Changes to a minibinder against a phasin domain-containing protein

The target was a phasin domain-containing protein from Ectothiorhodospiraceae.

Target sequence: MYNDIFVSAQEQFDKLAAPARKFNNVTLDHMAKLVDYQISMFRSYSEVAIEQMRAMQTVSDSQSLQAYVSAQSEAAKSLSEKVAKDTTELVELQRGYAEEVQKLGEESVATVSNLDAAKKSAARKSA

Starting binder sequence: SDPEETARLLRAAIADHFLAMLAIIMARAMVGPDDEDELRRLDEAEERATRSFGERTERILEDAQ

Predicted starting complex, target first:
Amino acid sequence: MYNDIFVSAQEQFDKLAAPARKFNNVTLDHMAKLVDYQISMFRSYSEVAIEQMRAMQTVSDSQSLQAYVSAQSEAAKSLSEKVAKDTTELVELQRGYAEEVQKLGEESVATVSNLDAAKKSAARKSA
Amino acid sequence: SDPEETARLLRAAIADHFLAMLAIIMARAMVGPDDEDELRRLDEAEERATRSFGERTERILEDAQ
Repeated sequence: MYNDIFVSAQEQFDKLAAPARKFNNVTLDHMAKLVDYQISMFRSYSEVAIEQMRAMQTVSDSQSLQAYVSAQSEAAKSLSEKVAKDTTELVELQRGYAEEVQKLGEESVATVSNLDAAKKSAARKSA
Repeated sequence: SDPEETARLLRAAIADHFLAMLAIIMARAMVGPDDEDELRRLDEAEERATRSFGERTERILEDAQ
């Protein structure tokens, strides 16, 4: 009797704990991806800004101004494209996380249903 | 004309335009694709800033002659 009740309670605990551990791991993995992506974005945007700031120091006349404007126009276009791509990818990262959390919620409902059936079966045997 | 003053004025115009362009790029990223009115306002601000930059630098170069 005590052994059967203890084993059943341990089983319920383990089955509930598994979805919680998986949710925690999915969330930590998502946070790691967000942090990694934000650091990559900051580095890329900063590199462009610093390069353009250094290039400003070479401008002193019409010819060097035209060279700078041409380089700056290309850098601005590339940066705008990267910012748009980065924004799209951040949205996709968030959508992927929401889908993974939804999947885990569905699995947790299935786990609770299985635990309820197992609990009823165990209670019947113990009775 | 003083070449050092010309260079200083050009670099100031470039710095101002660079900051304006960065602000516009970042603002555009914070506006969703569904807000067409704000995106249009940012496009217009970009065009005005670029035109102002062109006029400012042309005046600096003309004054240096």

Every structure and every effect on binding described here came from computation, not from experiment.

In the first candidate, A7I+L61T, the predicted interaction with the target was much weaker than in the starting design, which remained the reference. Binder A7, on the first helix, had rested against target S60, and binder L61, on the second, against target S62. After the changes, the binder could not be placed with confidence. Isoleucine may have crowded the target loop, or the shorter, polar threonine may have given up useful packing, but the two effects could not be separated.

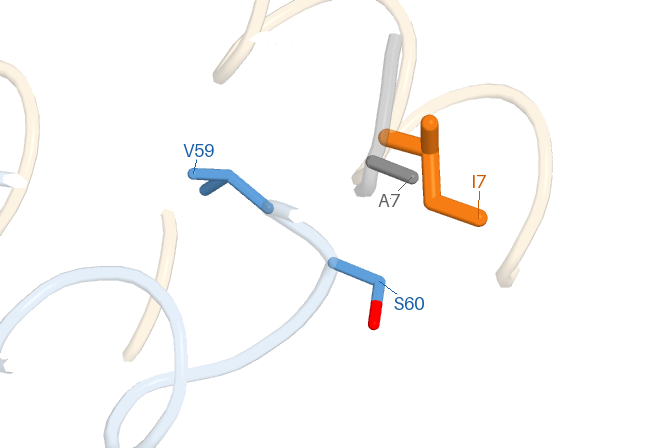
A7I laid onto the reference pose near target V59 and S60, with the old side chain gray, the new one orange and target residues blue. These views use one predicted model apiece and draw its polar contacts as dashes; only those that persist from model to model count as bonds in the text.

Adding L10S+T57W to the binder was expected to make binding far weaker. Binder L10 had lain against V59 and D61 in the target loop, and binder T57 against target L65. No reliable complex emerged for this candidate. Serine would remove most of a hydrophobic contact, while tryptophan would put a large ring where a small side chain had fitted, and either could have been responsible.

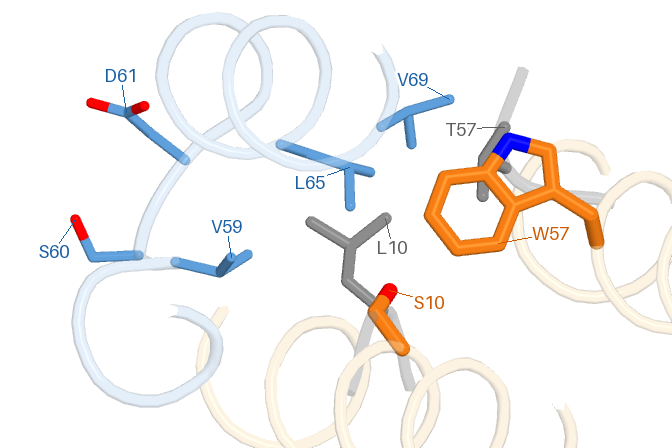
L10S+T57W with target V59, S60, D61, L65 and V69.

Relative to the reference, R11V seemed to strongly disfavor complex formation in the model. Binder R11 had made a hydrogen bond to the backbone of target V59, and with valine there the binding mode became uncertain. Loops often leave backbone carbonyls free to accept a bond from a long donor such as arginine. Valine has neither the reach nor the donor group, so this single change probably removed an anchor.

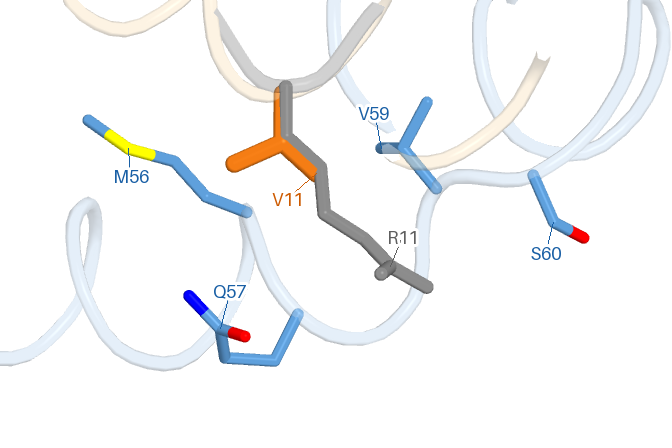
R11V superimposed on the reference pose, with target M56, Q57, V59 and S60.

The computed verdict on I25V+A29E was that binding worsened. Binder I25 had packed against target L79, while binder A29 had only grazed target V83. The new contacts could not be read reliably. Shortening the isoleucine could have loosened its packing, and glutamate would have brought a charge close to a nonpolar patch. Neither change was kept.

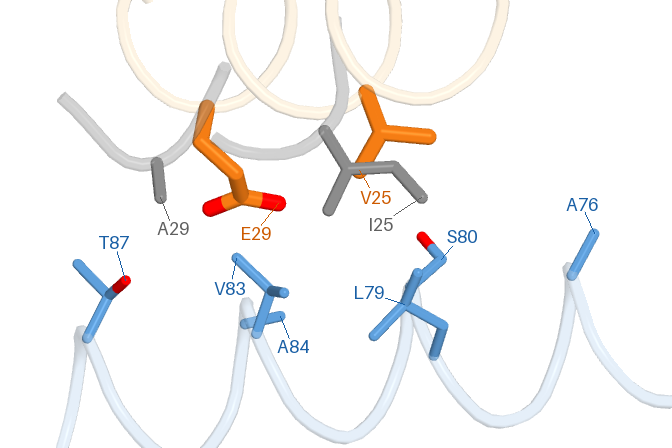
I25V+A29E beside target A76, L79, S80, V83, A84 and T87.

In the A29L candidate, the modelled interaction with the target was weakened. Where alanine had brushed target V83, leucine reached target M41 and Y45. These are chemically reasonable partners for it, so the contacts did not explain the loss. Touching more of the target was evidently not enough, and the starting design stayed the reference.

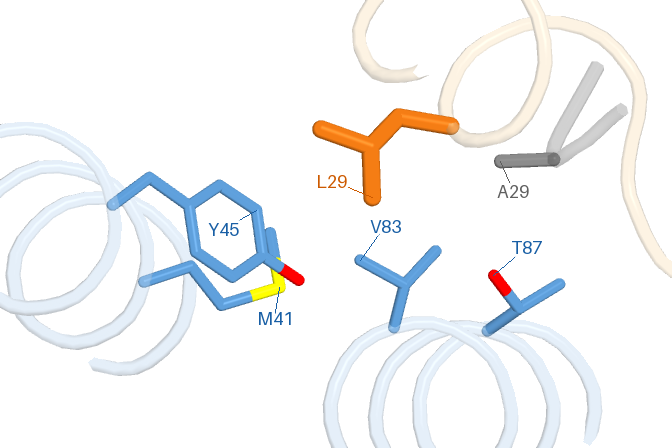
A29L with target M41, Y45, V83 and T87.

Introducing M26F+M30L was predicted to make binding tighter. Binder M26 had made no lasting contact, whereas F26 settled against target Y45 and V83, and neighboring binder I25 gained a contact with target S80. Position 30 had no consistent partner as either methionine or leucine. A rigid aromatic ring suits a surface of tyrosine and valine, which made F26 the likelier contributor, although it was not tested alone. Both changes were carried into the new reference.

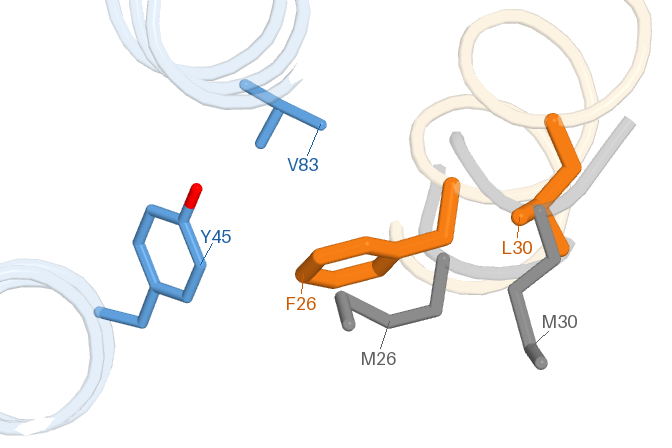
M26F+M30L with target Y45 and V83.

Against this reference, H17D+R51K appeared to leave predicted complex formation about the same. Binder H17 had made only glancing contact with target Q72, which aspartate did not maintain, and binder position 51 engaged the target with neither arginine nor lysine. Both sites seemed peripheral to the interface, and the changes were not adopted.

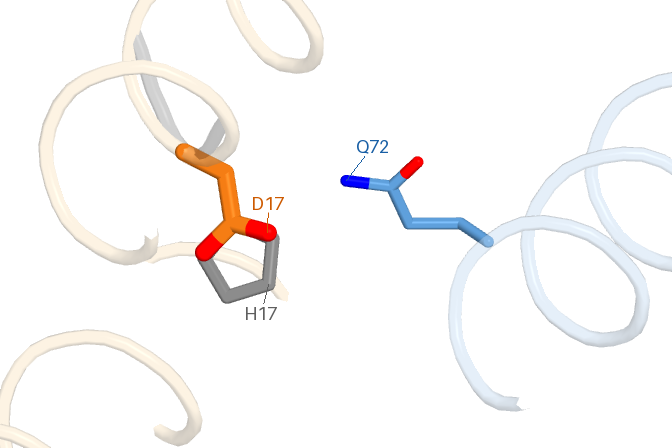
H17D next to target Q72.

For I14F+H17N, the prediction was that binding worsened greatly. Binder I14 had sat among target M56, V59, L65 and Y68, with binder H17 just reaching target Q72. The candidate had no trustworthy placement on the target. Since position 17 had already tolerated aspartate, suspicion fell mainly on the phenylalanine, which may have been too large for that hydrophobic recess.

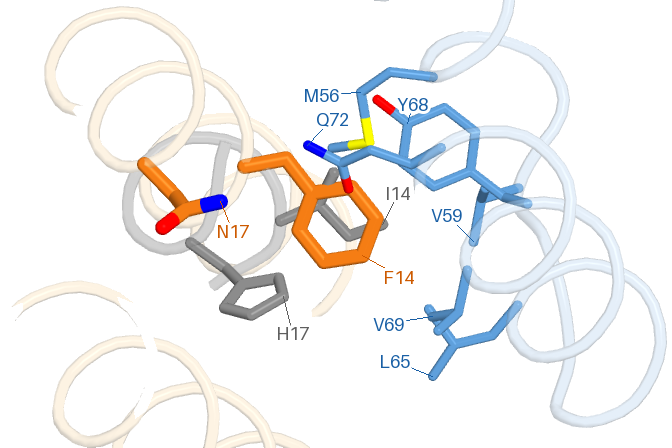
I14F+H17N among target M56, V59, L65, Y68, V69 and Q72.

In the I14V candidate, the computed interaction was strengthened. Valine, one carbon smaller, kept the contacts with target M56 and Y68 and gave up those with V59 and L65. The contacts alone did not account for the gain. One reading, consistent with the phenylalanine result, was that space here was tight and a smaller branched side chain let the helix seat more comfortably. V14 became part of the reference.

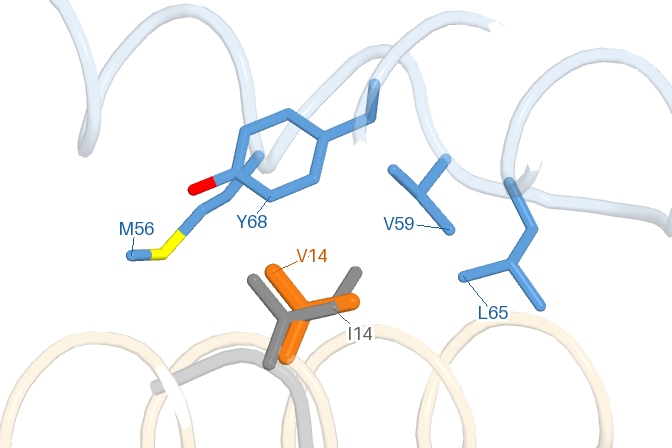
I14V with target M56, V59, L65 and Y68.

Adding F18W+M21T was expected to tighten binding. Binder F18 had contacted target A49, Q52 and M56. Tryptophan let go of M56 but spread across target V48, A49, Q52 and M53 on one helix and Q72 and A76 on the other, and it formed a hydrogen bond to the backbone of A49. Binder position 21 traded a light touch on target Q72 for one on A76, and binder I25 picked up target L79. The indole, offering a broad face and an NH donor, was the plausible source of the gain, though the smaller threonine may have helped make room. The pair was carried forward together.

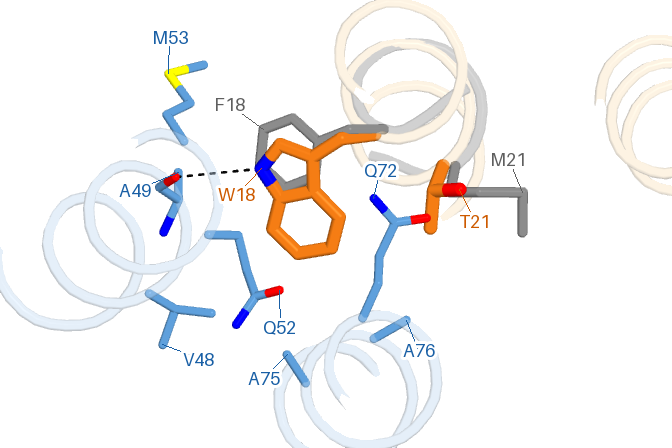
F18W+M21T with target V48, A49, Q52, M53, Q72, A75 and A76.

Relative to the updated reference, W18E+T21F was predicted to disfavor complex formation heavily. Glutamate replaced all of the tryptophan's contacts with a hydrogen bond to target Y68. Binder F21 now pressed against target A76, which binder I25 lost, and binder A29 gained target T87. These additions apparently could not make up for exchanging a large, well-packed ring for a carboxylate, which is costly to remove from water.

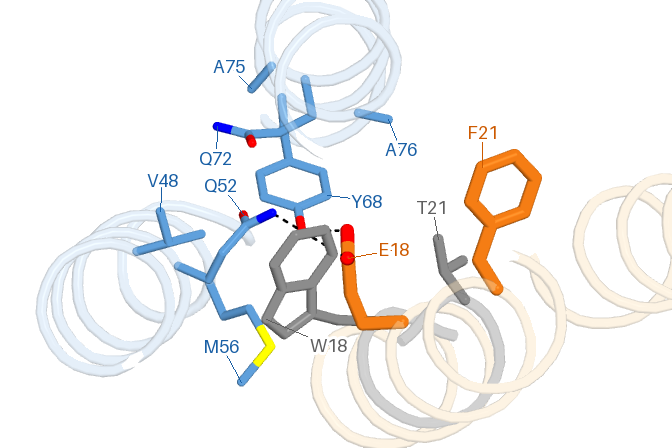
W18E+T21F with target V48, Q52, M56, Y68, Q72, A75 and A76.

The modelled verdict on R11V+L61F was a severe loss of binding. In the reference, binder R11 bonded to the backbone of both target Q57 and V59, and binder L61 lay against target S62. No dependable arrangement was found once they were replaced. R11V had been very damaging by itself in the starting design, so it may have sufficed here, and little could be concluded about L61F.

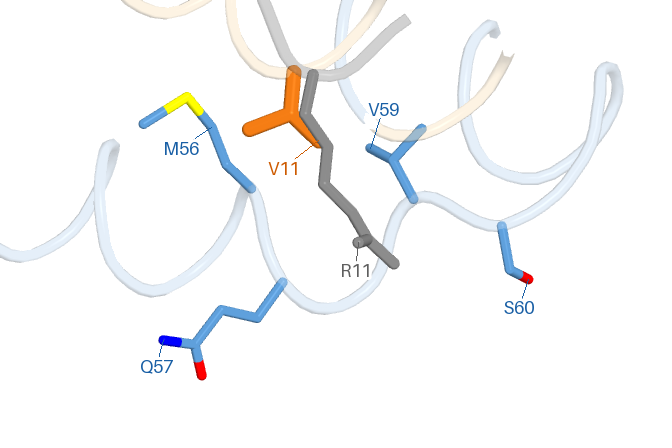
R11V near target M56, Q57, V59 and S60.

In the R11V+W18Q candidate, the predicted interaction was greatly weakened. The changes removed both the arginine that held the target backbone at Q57 and V59 and the indole that bridged the target helices. The binder's position was too uncertain to assign new contacts, as might be expected if two separate anchors had gone at once.

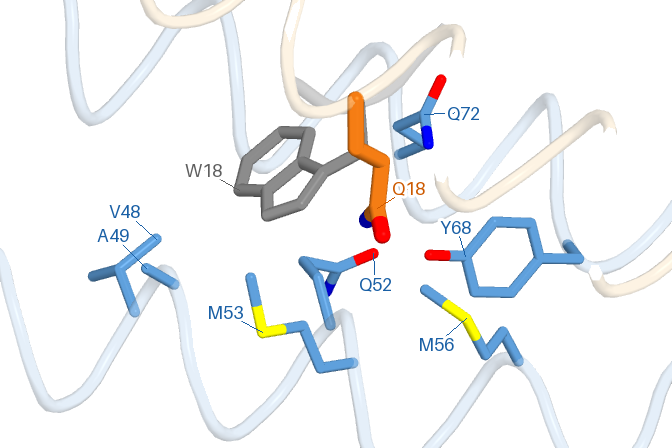
W18Q overlaid on the reference pose, with target V48, A49, Q52, M53, M56, Y68 and Q72.

Putting W18Q alone into the binder was expected to make binding weaker. Glutamine made hydrogen bonds to the backbone and side chain of target Q52 and to Y68, and packed against both residues, while binder V14 gained target V59. However, the tryptophan's contacts with target V48, A49, M53, Q72 and A76 were gone, suggesting that polar bonds were a poor substitute for broad packing here. The loss was milder than with R11V included, which again pointed to the value of the arginine. W18 was retained.

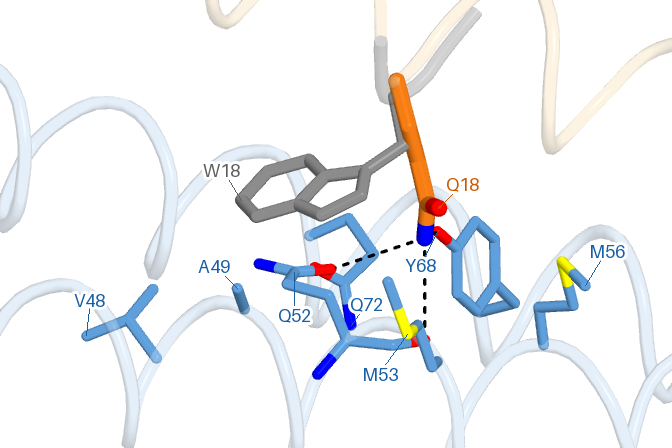
W18Q among target V48, A49, Q52, M53, M56, Y68 and Q72.

Compared with the reference, T50N seemed to leave modelled complex formation essentially unaffected. Neither threonine nor asparagine at this site on the binder's second helix made a persistent contact with the target, so the swap between small polar residues probably had little to act on. The reference stood.

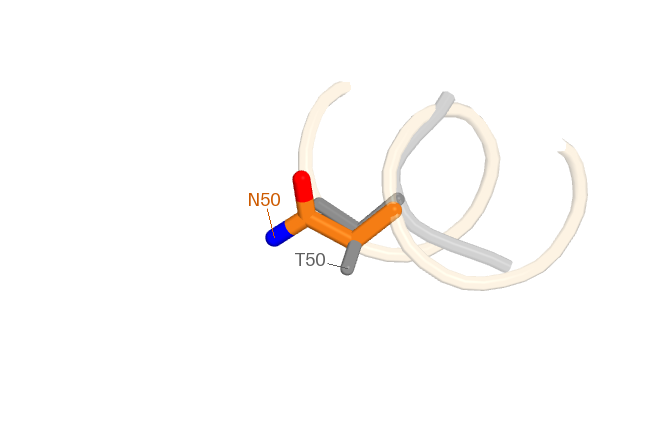
T50N, with no target residue close enough to be drawn.

With W18N+F26M, predicted binding worsened sharply. Asparagine offered only a hydrogen bond to target Y68 in place of the tryptophan's contacts. Methionine at binder position 26 held on to target V83 but lost Y45, and binder I25 came away from target L79. The combined loss of aromatic packing was the likely cause, although the share of each change was unknown.

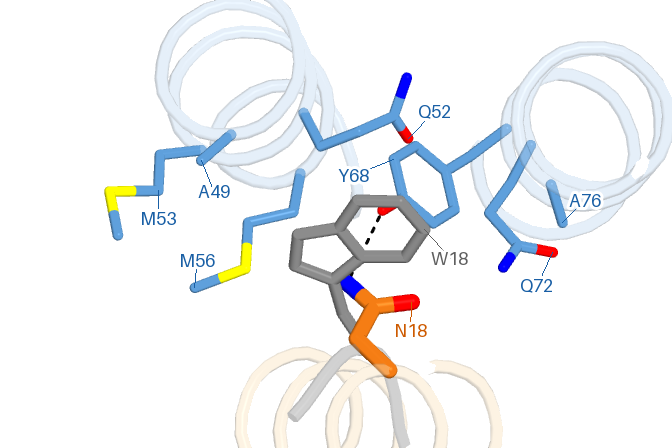
W18N with target A49, Q52, M53, M56, Y68, Q72 and A76.

In the R11Y+A15I candidate, the computed interaction was far weaker. Binder R11 had bonded to the target backbone at Q57 and V59, and binder A15 had fitted against target M56. The altered binder found no convincing position. Tyrosine probably could not reproduce the bonding of a flexible arginine, and isoleucine may have crowded M56, but neither was tested separately.

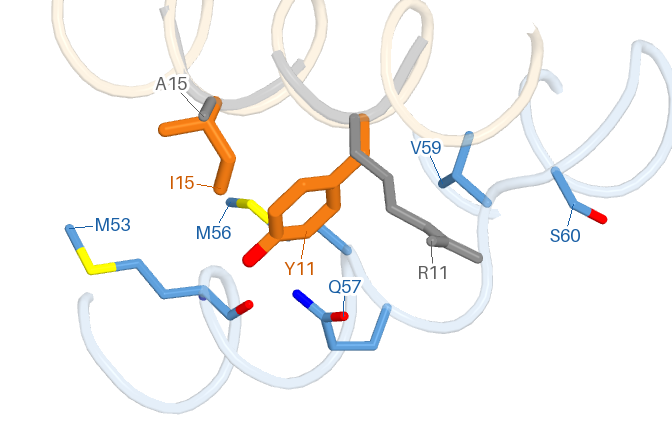
R11Y+A15I laid onto the reference pose, with target M53, M56, Q57, V59 and S60.

The best design overall therefore carried I14V+F18W+M21T+M26F+M30L. It was predicted to bind far better than the starting design, and its interface was modelled with confidence.

Final binder sequence: SDPEETARLLRAAVADHWLATLAIIFARALVGPDDEDELRRLDEAEERATRSFGERTERILEDAQ

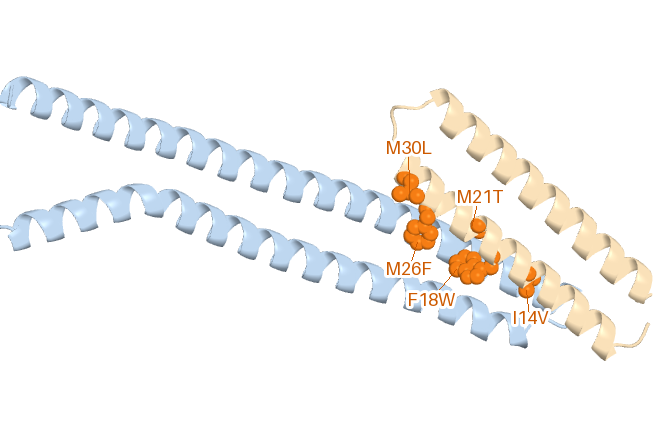
The whole final complex, with the target pale blue, the binder pale orange and the side chains that differ from the start as orange spheres.

The predictions favored a binder whose first helix laid mostly hydrophobic side chains along the target helices and fastened the connecting loop with hydrogen bonds. That meant arginine at binder position 11 for the backbone of target Q57 and V59, a compact valine at 14 against target M56 and Y68, and tryptophan at 18 spanning from target A49 and its neighbors to Q72 and A76. Farther along, it meant isoleucine at 25 against target A76, L79, S80 and V83, and phenylalanine at 26 against target Y45 and V83. Binder T21 and L30 arrived with the aromatic residues, and their own worth was not established. Binder A7, L10 and A15 covered the target loop and M56, while binder F53, T57 and L61 added support from the second helix against target V69, L65 and S62, respectively.

The predictions argued most clearly against losing binder R11, putting a polar or charged residue in place of W18, or enlarging A29. Paired changes also cautioned, less directly, against extra bulk at binder positions 7, 14, 15 and 57 and against trimming L10, I25 or L61. The changes H17D, T50N and R51K made little predicted difference, marking those binder positions as the likeliest to tolerate variation.